# Minibinder notes: an OmpR/PhoB-type domain from Clostridia

The binder covers a mostly helical face of the target, bordered by a strand and loop edge. The target is an OmpR/PhoB-type domain-containing protein; such domains typically bind DNA. The binder is a 63-residue minibinder that meets this face with two helices and the loop between them.

Target sequence: MFDITSDKVYVKTFGGFDLYYQGELIYFSSSKAKELLAILVDWSGKEVTLSHLAEILNEGERDETAAKQAVHLAWHRLKQTLKKYGIEKIVVKGRGTYAINKEAVVCDSYDMVRQVQGASNFFVGEYMPEYSWAEVTLSNLIRDYFEEGES

Starting design: MSPDEILAIALKRELMALNDRQEELDLDDDEDSARFVELNEEFQATHRRYKETEERIRRERAQ

Modelled complex:
């Protein structure tokens, strides 16, 4: 449910990864910037290190300095996109760590995990289908929240 | 160690230092955002030199 007057950013993960702010779909010109944000969303507010992001975003890059540079570039582009929409607050950076700011977002998968009434109605059997690394979270969502009452 | 092997080590150290400098930037600060662009350009130029140097080393070792 998108409230066009809300100051929260709406994060959709079921059926595809997209963000909405005040009724507007957030356009990402950089696919790597969008994927970086998706990783942070998947970690649910936990801090992700630069090295771990480099591994996930790496897609087979064996040169650690090049992989870290790709993260730095993706992060820069992500911040530019967020600044364009005035929503920089949805991410936080520490010393060598990166995280989603859960206080600034409403996310369908977070609501389902929290067992918010009606949240599972939006789950259609897909979670961030764009990203292969998201299959672990998808499996957990199905096991923990759809297998209830089968045994 | 050959001169190219020495150069490759120096270039790799510079790439690591550029990574570290970029990690320290606050991209909410306009000056740091501009500095990122400059550091990324320097990284890309240094990385090209590093790859060229590594290719020369590989060719010399294959002879």
């Amino acid at each position: 449910m998108f409230d066009i007057t809300s100051d929260k950013v709406y994060v959709k993960t079921f059926g595809g990864f997209d963000l909405y702010y005040q009724g507007e779909l957030i356009y990402f010109s950089s696919s790597k910037a969008k994927e970086l944000l998706a990783i942070l969303v998947d970690w649910s507010g936990k801090e992700v290190t630069l090295s771990h992001l480099a591994e996930i975003l790496n897609e087979g890059e064996r040169d650690e300095t090049a992989a870290k540079q790709a993260v730095h570039l993706a992060w820069h582009r992500l911040k530019q996109t967020l600044k364009k929409y005035g929503i920089e607050k949805i991410v936080v950076k520490g010393r060598g760590t990166y995280a989603i700011n859960k206080e600034a977002v409403v996310c369908d998968s977070y609501d389902m995990v929290r067992q918010v009434q009606g949240a599972s109605n939006f789950f259609v059997g897909e979670y961030m289908p764009e990203y292969s690394w998201a299959e672990v979270t998808l499996s957990n969502l199905i096991r923990d929240y759809f297998e209830e009452g089968e045994s | 160690m050959s001169p190219d092997e020495i150069l490759a080590i120096a270039l790799k150290r510079e790439l690591m230092a550029l990574n570290d400098r970029q990690e320290e930037l606050d991209l909410d600060d306009d000056e740091d955002s501009a500095r990122f662009v400059e550091l990324n350009e320097e990284f890309q130029a240094t990385h090209r030199r590093y790859k060229e140097t590594e290719e020369r080393i590989r060719r010399e070792r294959a002879q």

Target residues T65, K68, Q69, H72, L73 and H76 line the middle of the face, a mix of polar and nonpolar surface. Target D63 adds negative charge at one end, while K79, K83, K93 and R95 make other edges positive. In the starting design, binder helix 1 ran along T65, Q69 and H72 and reached K93, G96 and Y98. The loop approached W75, H76 and K79, and helix 2 packed F36 and F43 against the middle.

Structures and binding changes here are a computational model's predictions; nothing was observed in an experiment. Each mutant was compared with the working design, the best predicted binder up to that point.

## 1. E23->L

E23, on binder helix 1, hydrogen-bonded to target H72, Y98 and the backbone of G96, and formed a salt bridge with K93. Its own backbone also bonded to K93. The mutant was a far poorer predicted binder, so E23 stayed. L23 kept only packing against H72. Leucine's side chain cannot hydrogen-bond, which probably left this polar corner unsatisfied.

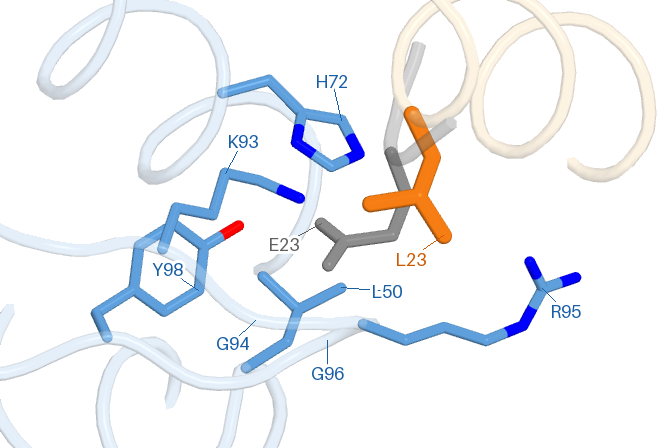
Close-up of E23->L, with the old side chain in gray, the new one in orange and target residues including H72, K93, G96 and Y98 in blue. Each close-up shows one of several predicted models, with close polar atoms joined by dashes; the text counts only contacts that most of the models share.

## 2. Q44->S

Q44, on binder helix 2, made only faint contact with target Q69. This mutant scored above the working design in the prediction and replaced it, carrying S44 forward. S44 itself had no lasting contact. Elsewhere, N19 gained packing on K68 but lost its hydrogen bond to Q69, D30 lost its salt bridge with K83, and S33 lost its hydrogen bond to H76. These contacts do not explain the improvement.

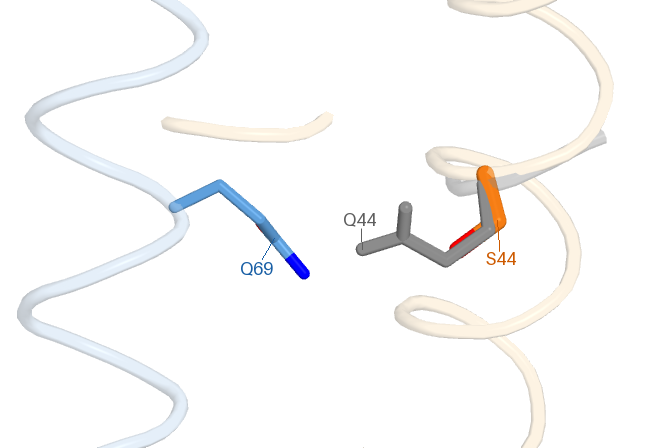
Close-up of Q44->S beside target residue Q69.

## 3. Q22->S + D28->E + N40->S

Three binder residues changed together. Q22, on helix 1, hydrogen-bonded to target Q69 and packed on H72; D28, in the loop, formed a salt bridge with K79; N40, on helix 2, hydrogen-bonded to Q69. The combination was expected to hurt badly and was dropped. The model gave no reliable placement, so no new contacts can be described. Serine's shorter side chain may have reached Q69 less well at positions 22 and 40, but the mutations cannot be judged separately.

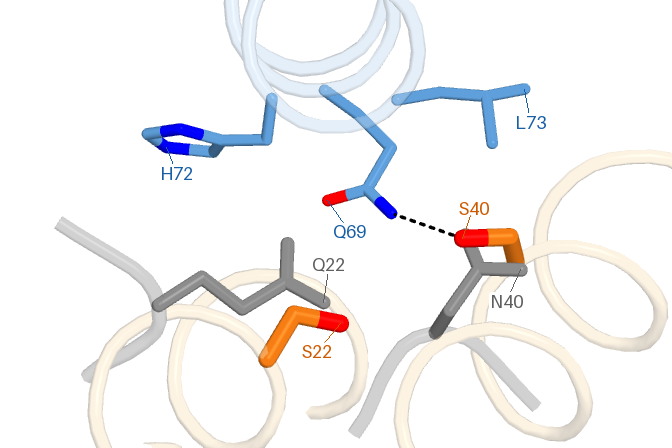
Close-up of Q22->S and N40->S near target residues Q69, H72 and L73.

## 4. S33->N

S33, on binder helix 2, had no stable target contact in the working design. The mutant was a better predicted binder, and N33 was carried forward. N33 hydrogen-bonded to target H76, the residue S33 had reached in the starting design. Asparagine's longer polar side chain probably makes that contact easier to hold.

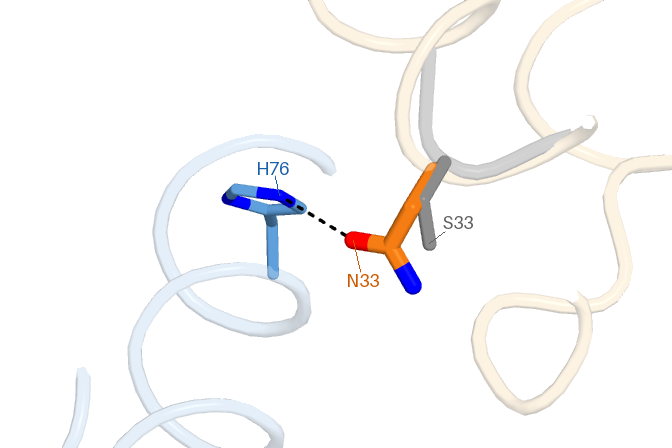
Close-up of S33->N beside target residue H76.

## 5. N19->L

N19, on binder helix 1, packed on target T65 and K68, and its side chain hydrogen-bonded to the backbone of T65. The predicted score was about level with the working design, which kept N19. L19 packed more widely, over T65, K68, Q69 and H72, but K12 lost its salt bridge with D63 and its hydrogen bond to T65. Broader nonpolar contact may have been offset by those polar losses.

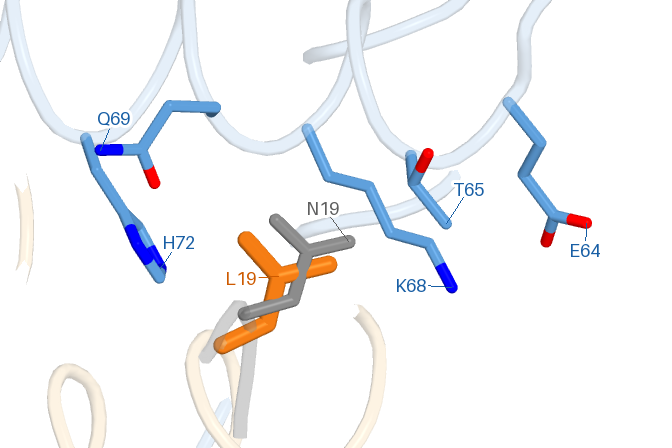
Close-up of N19->L among target residues E64, T65, K68, Q69 and H72.

## 6. L15->N + E23->M + D28->K

On binder helix 1, L15 packed on target T65, while E23 held its polar contacts with H72, K93, G96 and Y98. In the loop, D28 paired with K79. This mutant scored far below the working design in the prediction and was set aside. N15 still touched T65, and M23 packed on L50, H72 and G96 while keeping its backbone bond to K93. K28 found no stable partner, and H47 lost its hydrogen bond to D63. Placing lysine near positive K79 probably did not help, though the three effects cannot be separated.

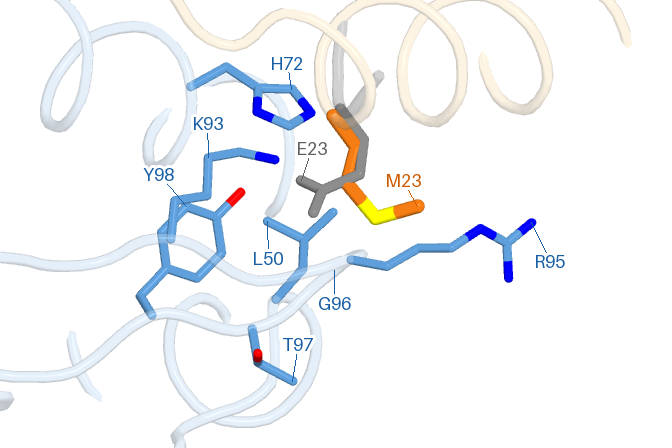
Close-up of E23->M near target residues including L50, H72, K93, G96 and Y98.

## 7. M16->W + N19->L + N40->Y

M16, on binder helix 1, packed on target T65. Nearby, N19 packed on T65 and K68 and hydrogen-bonded to the T65 backbone, while N40, on helix 2, hydrogen-bonded to Q69. Together the mutations gave a better predicted binder, and W16, L19 and Y40 all entered the working design. W16 packed on E64, T65 and K68; L19 covered T65, K68, Q69 and H72; Y40 packed on Q69 and L73. D30 also regained its salt bridge with K83. The larger aromatic side chains probably cover more surface, but the gain belongs to the set: N19->L alone had been roughly neutral.

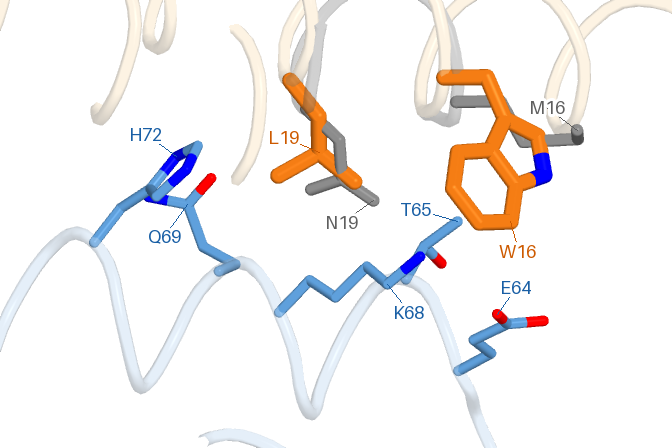
Close-up of M16->W and N19->L around target residues E64, T65, K68, Q69 and H72.

## 8. L19->D

L19, on binder helix 1, packed on target T65, K68, Q69 and H72. Its replacement by aspartate was expected to hurt strongly, and L19 was kept. D19 hydrogen-bonded to H72 but lost the packing, while K12 lost its salt bridge with D63 and L15 came away from T65. A charged side chain is probably a poor substitute for nonpolar contact here.

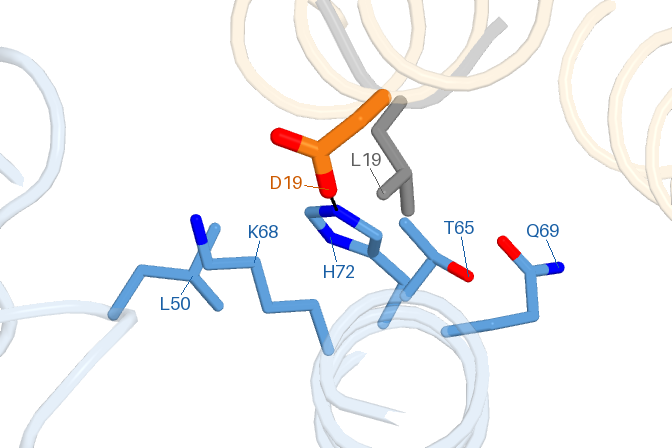
Close-up of L19->D with target residues L50, T65, K68, Q69 and H72.

## 9. L19->Y

The same binder residue, L19, was changed to tyrosine, again starting from packing on target T65, K68, Q69 and H72. The mutant was a far poorer predicted binder and was not adopted. Y19 packed on L50, K68 and H72, while neighboring W16 lost E64 and T65, and K12 lost D63. The bulkier ring may have disturbed the packing around it.

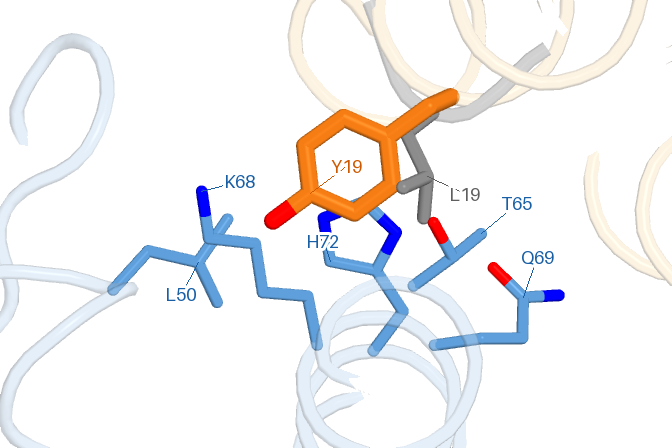
Close-up of L19->Y with target residues L50, T65, K68, Q69 and H72.

## 10. L15->H

L15, on binder helix 1, packed on target T65. Changing it to histidine put the mutant far below the working design in predicted score, so L15 remained. H15 had no stable target contact; K12 lost both D63 and T65, and W16 lost E64. Histidine is more polar than leucine and probably suits this packing position less well.

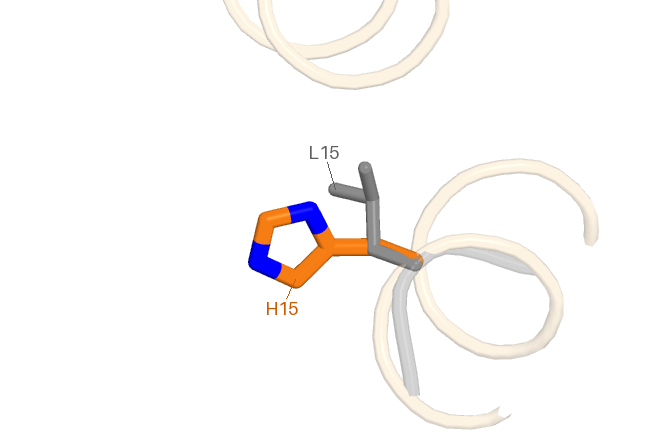
Close-up of L15->H, with the old binder laid onto the new pose and no target residue close enough to be drawn.

## 11. L19->S + D28->E + K51->D

L19 packed on target T65, K68, Q69 and H72, D28 paired with K79 from the binder loop, and K51, on helix 2, lay only loosely against D63. The combined mutant was predicted to bind far less well and was rejected. Its placement was too uncertain to read contacts from. Serine offers little nonpolar surface and D51 would bring negative charge toward D63, but neither can be singled out as the cause.

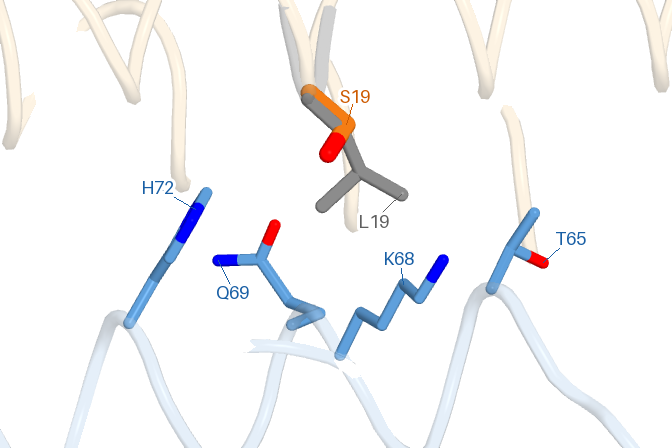
Close-up of L19->S, laid onto the earlier design's pose, with target residues T65, K68, Q69 and H72.

## 12. E23->H

E23, on binder helix 1, packed on target L50 and H72, hydrogen-bonded to H72, Y98 and the G96 backbone, and formed a salt bridge with K93. Histidine made a poorer predicted binder, and E23 was retained. H23 only grazed H72, K93 and G96, and Q22 lost its packing on H72. Although histidine is polar, its differently shaped side chain apparently did not recover glutamate's hydrogen bonds.

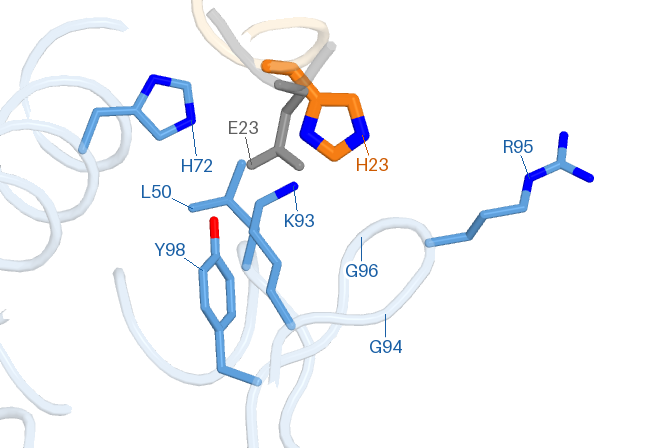
Close-up of E23->H near target residues including L50, H72, K93, G96 and Y98.

## 13. W16->M + R48->A + E60->Q

W16, on binder helix 1, packed on target E64, T65 and K68. R48 and E60, on helix 2, had no stable target contact. The prediction placed this mutant about level with the working design, which was left unchanged. M16 touched T65 only lightly, and A48 and Q60 remained without stable contacts. K12 exchanged its polar contacts with D63 and T65 for packing on T65, while the E23 backbone regained its bond to K93. Tryptophan's extra packing may therefore matter little here, though the changes were not tested apart.

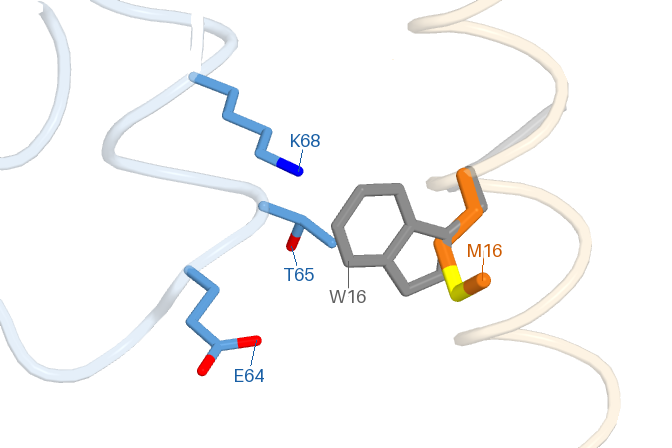
Close-up of W16->M near target residues E64, T65 and K68.

## 14. L19->N + N33->S + H47->R

L19 packed on target T65, K68, Q69 and H72; on binder helix 2, N33 hydrogen-bonded to H76 and H47 to D63. Together these mutations were expected to hurt badly, and none was kept. No dependable pose emerged, so the contacts cannot explain the drop. N19 had been roughly equal to L19 in an earlier background, so blaming that mutation alone would be unsafe.

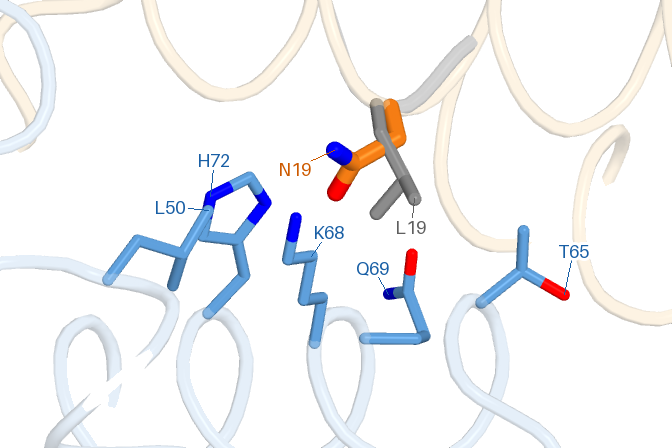
Close-up of L19->N, laid onto the earlier design's pose, with target residues L50, T65, K68, Q69 and H72.

## 15. E23->Q

E23 again started with its hydrogen bonds to target H72, Y98 and the G96 backbone, its salt bridge with K93, and packing on L50 and H72. Glutamine scored essentially the same in the prediction, and the working design kept glutamate. Q23 held the hydrogen bonds to H72 and Y98, packed on H72, and bonded to K93 through its backbone. Similar size and polarity probably let it stand in for glutamate despite the lost charge.

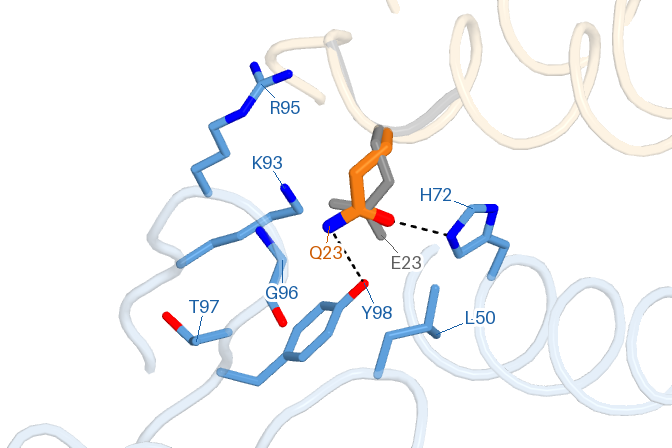
Close-up of E23->Q near target residues including L50, H72, K93, G96 and Y98.

## 16. K12->W + L27->M + F36->R

K12, on binder helix 1, formed a salt bridge with target D63 and a hydrogen bond to T65. L27, in the loop, packed on H76, and F36, on helix 2, packed on H72, L73 and H76. The triple mutant was a far poorer predicted binder and was discarded. Its pose was unreliable. Losing the positive charge at 12 and putting one into the packed site at 36 are both plausible problems, but their shares are unknown.

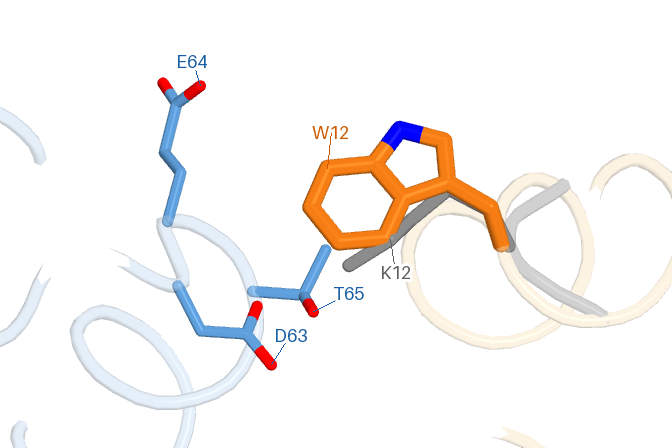
Close-up of K12->W, laid onto the earlier design's pose, with target residues D63, E64 and T65.

## The final design

The overall best predicted binder was the working design from mutant 7, carrying M16->W, N19->L, S33->N, N40->Y and Q44->S. It scored far above the starting design in the prediction.

Final design: MSPDEILAIALKRELWALLDRQEELDLDDDEDNARFVELYEEFSATHRRYKETEERIRRERAQ

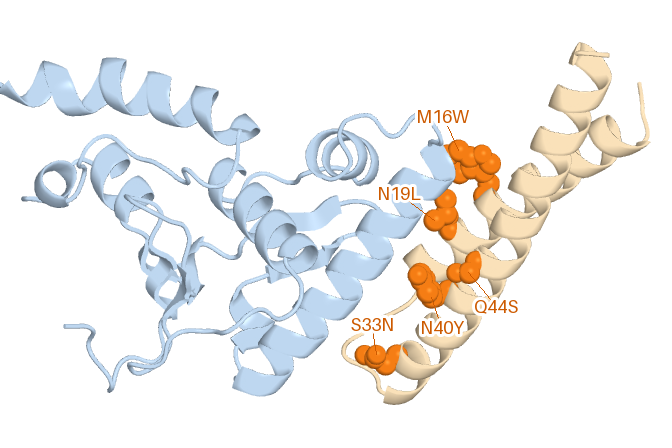
The whole final complex, with the target in pale blue, the binder in pale orange and the side chains that differ from the start as orange spheres.

## What this target wants from a binder

The predictions favor a nonpolar strip on binder helix 1 facing target T65, K68, Q69 and H72. Leucine suits position 15, where histidine alone hurt. At 19, leucine is the safest choice in the final background: aspartate and tyrosine each hurt strongly, although asparagine and leucine were about equal earlier. Tryptophan at 16 is compatible but not clearly essential.

Position 23 needs a side chain that can hydrogen-bond to H72 and Y98. Glutamate and glutamine scored alike, whereas leucine and histidine fell behind, so polarity and shape seem to matter more than charge.

On helix 2, asparagine at 33 is favored for reaching H76. Y40 and F36 supply aromatic packing around L73, but neither was tested alone. Serine at 44 is favored for reasons the contacts leave open.

At the charged edges, acids at 28 and 30 match target K79 and K83, and lysine at 12 matches D63. These pairings are sensible to keep but not proven decisive; K12 lost its salt bridge in some mutants that still scored level. The predictions advise most clearly against charge or a bulky ring at 19, a polar ring at 15, and a nonpolar side chain at 23.